Substitutions in a minibinder against a Paenibacillus DUF4397 protein

The target is a DUF4397 domain-containing protein from Paenibacillus.

Target sequence: MHDGPAVGIKVIAPSDSNLFEATRAIYVGTGGDLNVQMFDGTTAIIPALPTGMYPISVVKVLATSTTAAGIRGFY

Starting binder sequence: MKRYKVFLYPVAFDGKGNELPVSEDAYVYLDAKSSNFDRDDKIRIAQEFDFTEEEGKHLAKYIRILGYEEVN

Computed backbone of the complex, before any changes:
């Protein structure tokens, strides 16, 4: 049973439609291209992003053009 | 083994290697050999947040310990 705080870390399933609160960071478990949307609505593809923790603020991870997996948002 | 309530927070690193806290503080309950909370302990901590063991191996270096309480 997970008894820790319910906030701060969320699984992100890539979706062209799902907006979430702006992250403080993104964890990528399986490297690949990451297509993200920033708060201002701008999208960008970060190509060949390695496994790791990245201090980026995004509101969406798009299913289109994302090949990275194991994505978690930190808030 | 002893049982601890462990207080922690995740970090990321900027381009100069400085740590950046990236979430609210959290806690987990952990059975550990000691209060040193080594890499293997941190892998288990990550698994409490639904990361796999393999993801935990990558995440261990991003977990910082604030403190702990031994639980009887």
């Amino acid at each position: 049973m997970h008894d820790g705080p319910a906030v701060g870390i969320k699984v992100i399933a890539p979706s062209d439609s799902n907006l979430f609160e702006a992250t403080r960071a993104i964890y990528v478990g399986t490297g690949g291209d990451l297509n993200v949307q920033m708060f201002d609505g701008t999208t960008a593809i970060i190509p060949a992003l390695p496994t790791g923790m990245y201090p980026i603020s995004v509101v969406k991870v798009l299913a289109t053009s994302t090949t990275a997996a194991g994505i978690r948002g930190f808030y | 083994m002893k049982r601890y309530k462990v207080f922690l927070y995740p970090v990321a690193f900027d381009g100069k290697g400085n740590e950046l806290p990236v979430s609210e503080d959290a806690y987990v309950y952990l059975d550990a050999k000691s209060s040193n909370f080594d890499r293997d302990d941190k892998i288990r901590i990550a698994q409490e947040f639904d990361f796999t063991e393999e993801e935990g191996k990558h995440l261990a270096k991003y977990i910082r310990i604030l403190g702990y309480e031994e639980v009887n």

All structures and effects described here came from computation, and none was measured in an experiment.

The first variant combined F51E and E55Y and was predicted to impair binding. In the starting design, the binder's loop residue F51 lay against target I9, Y27 and R72, while E55, in the second helix, touched target Y27 and formed a salt bridge with R72. The variant had no reliable binding pose, perhaps because it put a charge on a largely nonpolar patch and also removed the salt bridge.

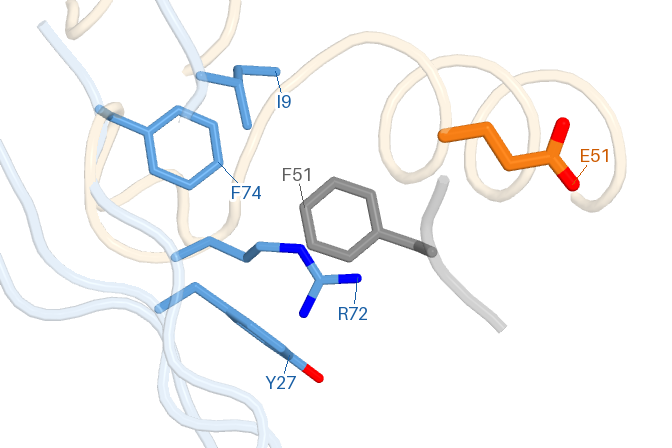
F51E overlaid on the earlier pose, with the old side chain in gray, the new one in orange, and target I9, Y27, R72 and F74 in blue. Each close-up shows one of several predicted models, with close polar atoms joined by dashes; some don't hold up in repeat predictions, and the text doesn't count them.

With E24I and Y27R, computed binding went down. The binder's loop residue E24 had paired with target R24, and its own Y27, in the third strand, had rested on target G4 and P5 and hydrogen bonded to the backbone of D3. Isoleucine cannot form a salt bridge and arginine lacks an aromatic ring, so either could explain why the binder's placement became uncertain.

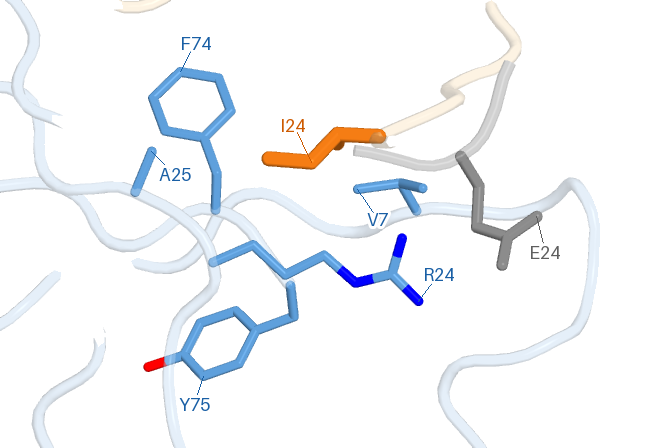
E24I near target R24, A25 and F74.

A26P together with Y62N underperformed in silico. Binder A26 had only grazed target P5, while Y62, in the second helix, had leaned on target M53. No dependable complex emerged. Proline may have disturbed the third strand, and asparagine offers methionine much less surface than tyrosine does.

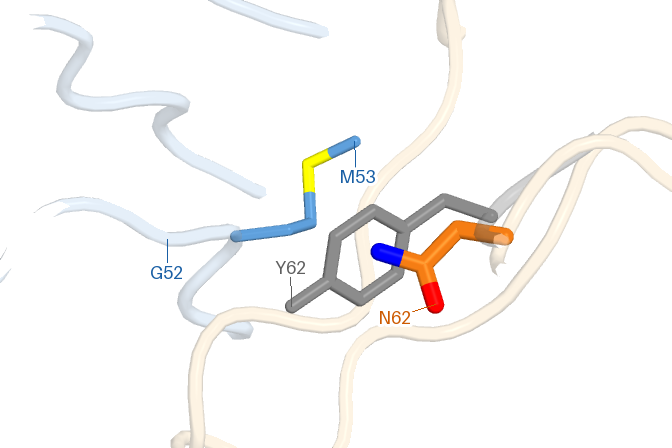
Y62N overlaid on the earlier pose, beside target G52 and M53.

The pair E55Q and Y62F was predicted to destabilize the complex. Glutamine removed the charge that binder E55 presented to target R72, and phenylalanine removed the hydroxyl from the ring beside target M53. Both changes preserve shape fairly well, yet the pose became unreliable, suggesting that at least one of these polar features mattered.

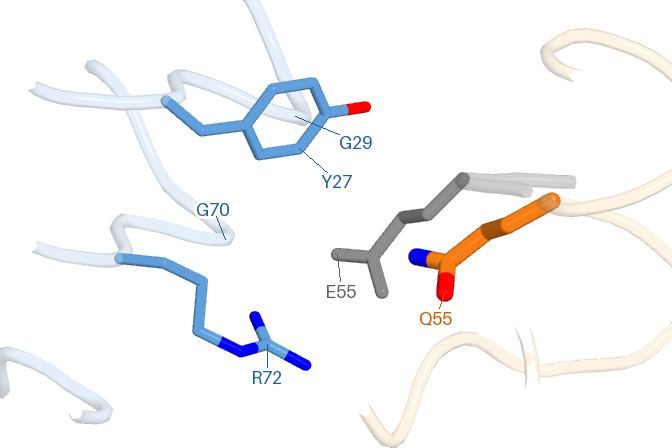
E55Q overlaid on the earlier pose, near target Y27 and R72.

Computed binding also fell with E24M and E55D, and the binder could not be placed with certainty. Methionine gave up the salt bridge to target R24. Aspartate kept the charge at binder position 55, but may have been too short to reach target R72 or cover target Y27.

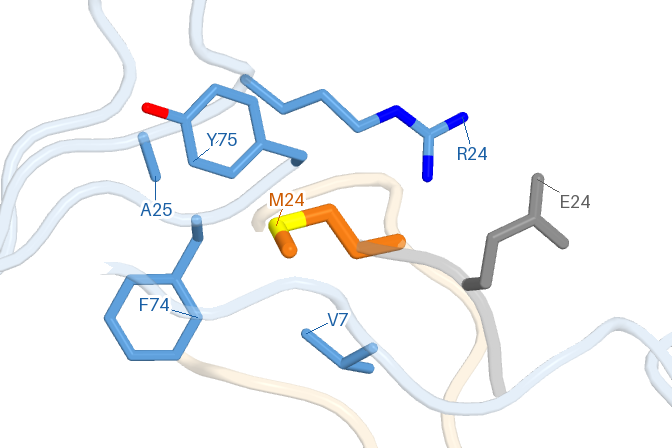
E24M beside target R24, A25 and F74.

A variant carrying S23R and A26M was predicted to impair binding. The binder's loop residue S23 had hydrogen bonded to the backbone of target G8, and A26 had sat at the fringe of target P5. Both replacements are much larger, so crowding is a possible reason that no clear pose remained.

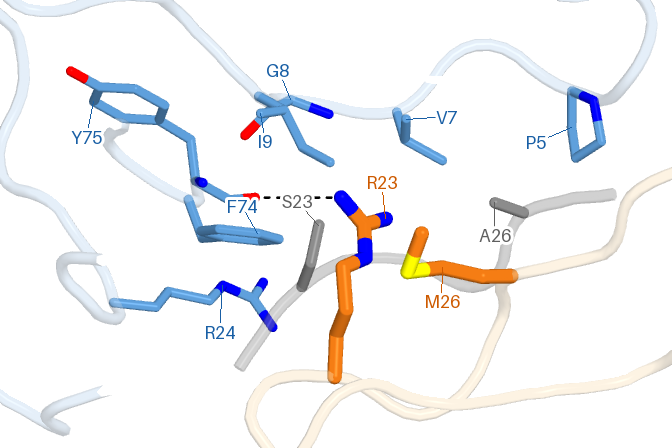
S23R and A26M among target P5, G8, I9 and R24.

P10L with F13H left computed binding about the same. In the binder's first strand, leucine lay against target F74 as proline had, and histidine brushed target M53 and P55 where phenylalanine had brushed P55. With the contacts little changed, the starting sequence remained the best design so far.

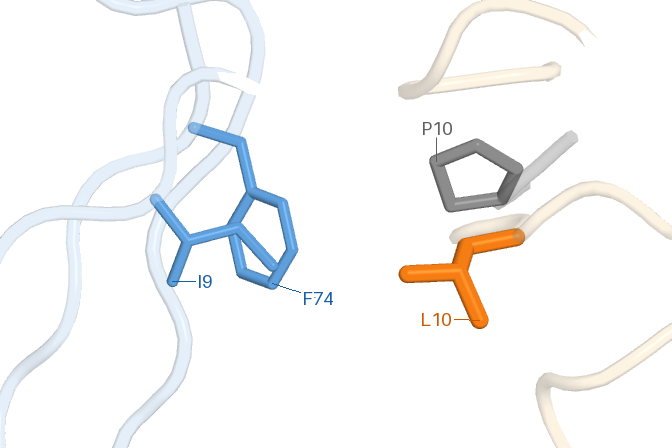
P10L next to target I9 and F74.

The substitutions V11R and E55I underperformed in silico and gave no trustworthy pose. Binder V11 had made only marginal contact with target M53, and arginine brought a long, charged side chain near that nonpolar residue. Isoleucine at position 55 again removed the acidic partner of target R72.

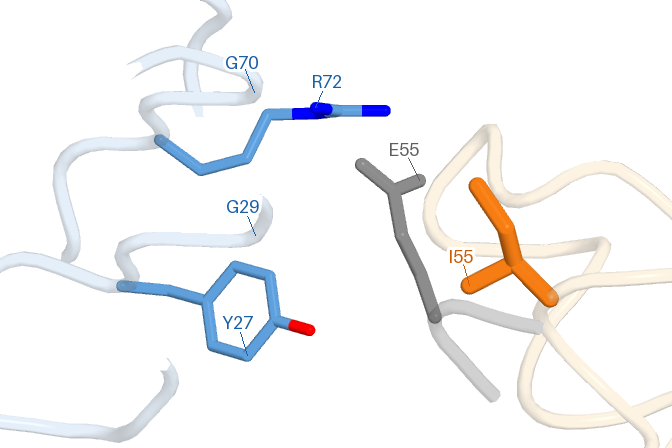
E55I overlaid on the earlier pose, near target Y27 and R72.

When V22T was paired with Y27H, computed binding went down and the pose was left in doubt. The binder's loop residue V22 had nestled against target A25 and F74, a nonpolar setting that may suit threonine's hydroxyl poorly. Histidine, meanwhile, offered a smaller ring than binder Y27 had laid over target G4 and P5.

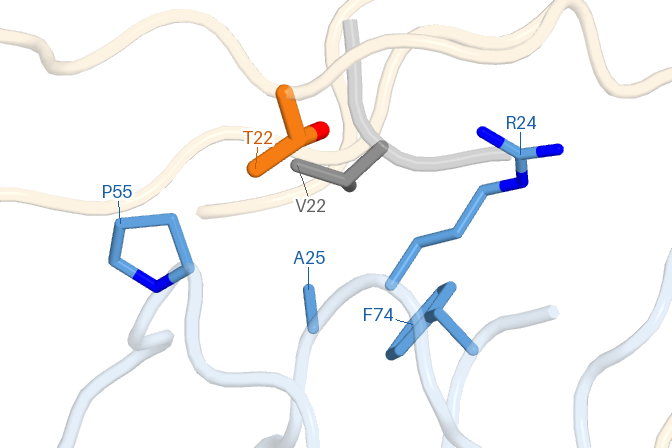
V22T beside target A25 and F74.

P21V with E24N was predicted to improve binding. Binder P21, in the second strand, had made no steady contact, whereas V21 formed a backbone hydrogen bond with target R24. Unlike proline, valine has a backbone NH and can adopt a regular strand shape, which may have helped. The gain came even though N24 only skimmed target R24, in place of the salt bridge, and binder A12 lost contact with target M53. The two substitutions could not be credited separately, and both were carried forward in the new best design so far.

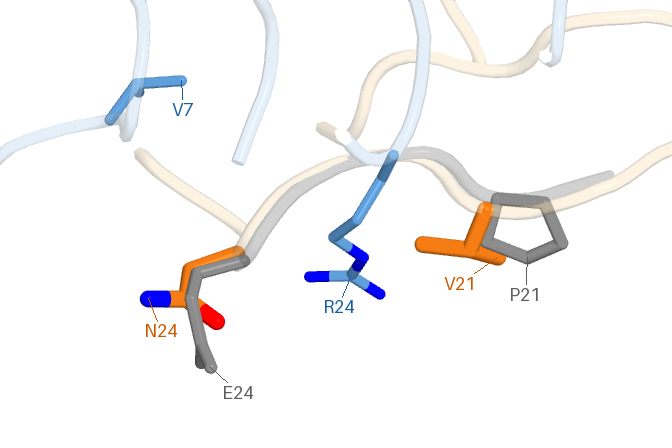
E24N and P21V near target V7 and R24.

Adding N24E and E70L to that design made computed binding drop sharply, with no reliable pose. Binder N24 had been in light contact with target R24, and E70, in the fourth strand, had no steady target partner. Glutamate at position 24 had formed a salt bridge in the starting design, so these contacts do not explain the loss.

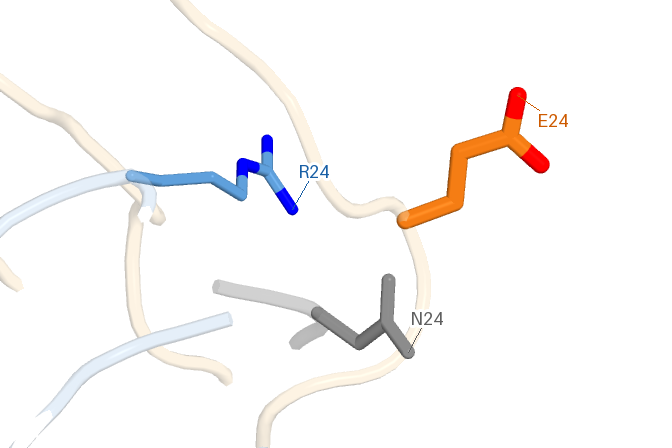
N24E overlaid on the earlier pose, beside target R24.

Y27F and E55I were together predicted to destabilize the complex severely. Phenylalanine retained the ring with which binder Y27 covered target G4 and P5, but isoleucine could not keep the salt bridge to target R72. The binder again lacked a clear placement, consistent with a need for glutamate at position 55, although the missing tyrosine hydroxyl may also have contributed.

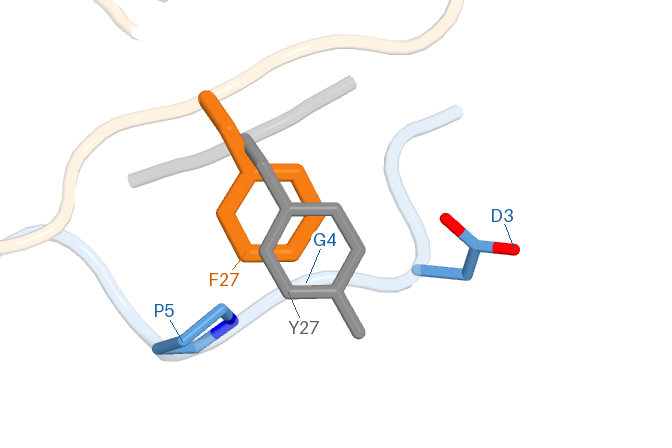
Y27F overlaid on the earlier pose, by target D3, G4 and P5.

The combination of H58D and L66E underperformed by a wide margin in silico, leaving no dependable complex. Binder H58, in the second helix, had rested against target T51, while L66, in the fourth strand, had no steady target contact. Each substitution added a negative charge, one at the interface and one where any effect was probably indirect.

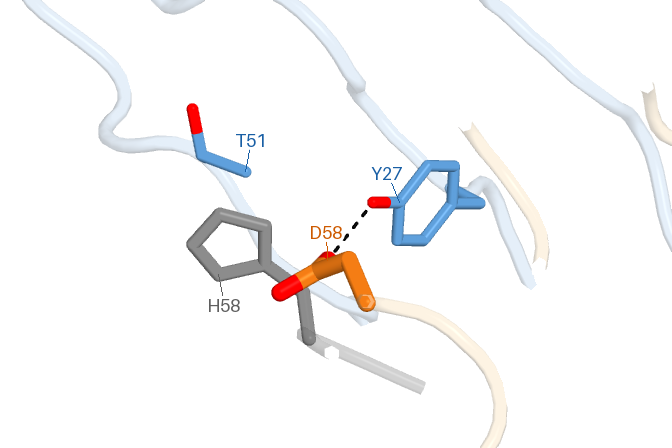
H58D near target Y27 and T51.

With F49Y and E55K, computed binding fell steeply and the pose became uncertain. Binder F49, in the first helix, had sat against target V7 and I9, nonpolar side chains that offer nothing to an added hydroxyl. Lysine reversed the charge at binder position 55 and would be expected to repel target R72.

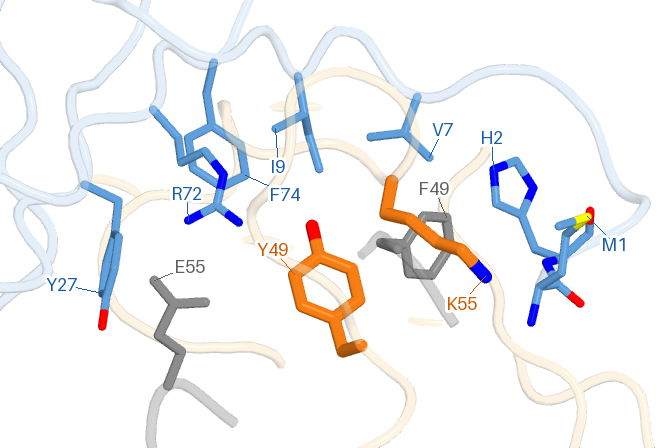
E55K and F49Y overlaid on the earlier pose, with target V7, I9, Y27 and R72.

P10Y with Y62R was predicted to impair binding greatly, and no convincing pose was found. Binder P10 had touched target F74, and Y62 had covered target M53. Arginine replaced that aromatic cover with a flexible, charged group, which is a plausible cause, though the effect of tyrosine at position 10 could not be separated from it.

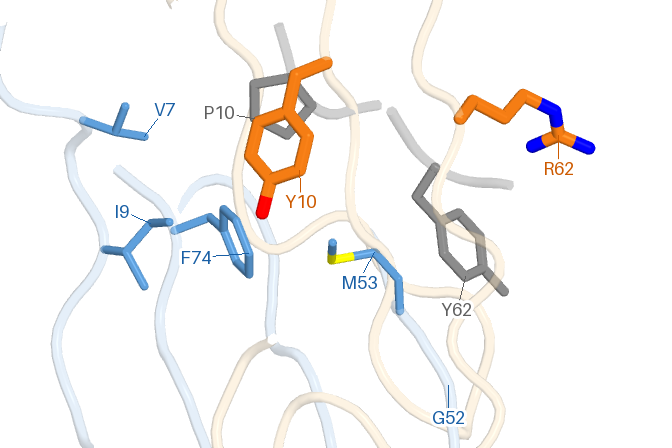
Y62R and P10Y overlaid on the earlier pose, near target I9, M53 and F74.

P10W with H58D far outperformed the best design so far in silico. Tryptophan reached target I9 as well as F74, apparently covering more of this nonpolar patch than proline had. D58 traded histidine's contact with target T51 for a hydrogen bond and close contact with target Y27. Elsewhere, binder A12 regained target M53, N24 hydrogen bonded to target R24, and F51 met target F74.

Since H58D had also been present in a poor variant, that earlier loss may have come from L66E, or aspartate may help only alongside W10. Neither P10W nor H58D was tested alone, and both were carried forward in the new best design so far.

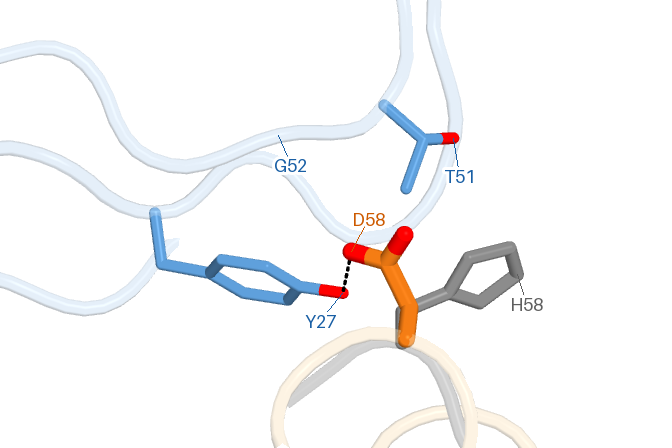
H58D with target Y27, T51 and G52.

V22E and D58I, made on that design, sent computed binding far down and left the binder without a reliable pose. Binder V22 had fitted against target R24, A25 and F74, and glutamate put a charge into this partly nonpolar site, which the nearby arginine may not have offset. Isoleucine could not make the hydrogen bond from binder D58 to target Y27.

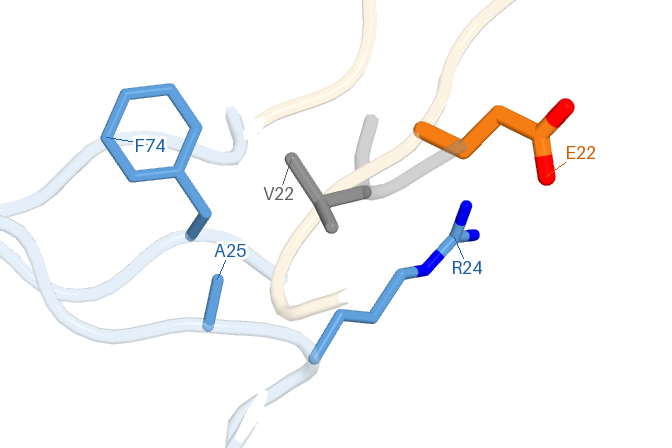
V22E overlaid on the earlier pose, among target R24, A25 and F74.

The best design overall carried P10W, P21V, E24N and H58D. It had a confidently modelled interface and was predicted to bind far better than the starting design.

Final binder sequence: MKRYKVFLYWVAFDGKGNELVVSNDAYVYLDAKSSNFDRDDKIRIAQEFDFTEEEGKDLAKYIRILGYEEVN

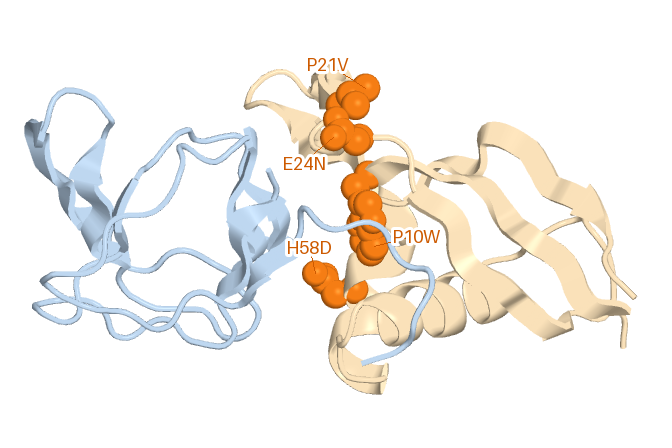
The final complex, with the target in pale blue, the binder in pale orange and the side chains that differ from the start as orange spheres.

Against this target, the predictions favor nonpolar cover for I9, A25 and F74, supplied by tryptophan at binder position 10, valine at 22 and phenylalanines at 49 and 51. Binder A12 and L20 extend that cover toward target P55, and tyrosines at binder positions 27 and 62 meet target G4 and M53 respectively, with Y62 also hydrogen bonding to the M53 backbone.

Among polar contacts, they favor glutamate at binder position 55 opposite target R72, and aspartate at 58, alongside W10, to hydrogen bond with target Y27, which binder L59 also touches. Target R24 did not need a salt bridge. With valine at binder position 21, hydrogen bonds from N24 and the S23 backbone served, although V21's own bond did not persist in the final model.

The predictions argue against replacing binder E55, Y27 or Y62, putting polar or charged groups at 22, 49 or 51, and adding bulk at 23 and 26. Because every variant changed two residues, these cautions are inferences, best supported at position 55, where every variant with a replacement lowered computed binding.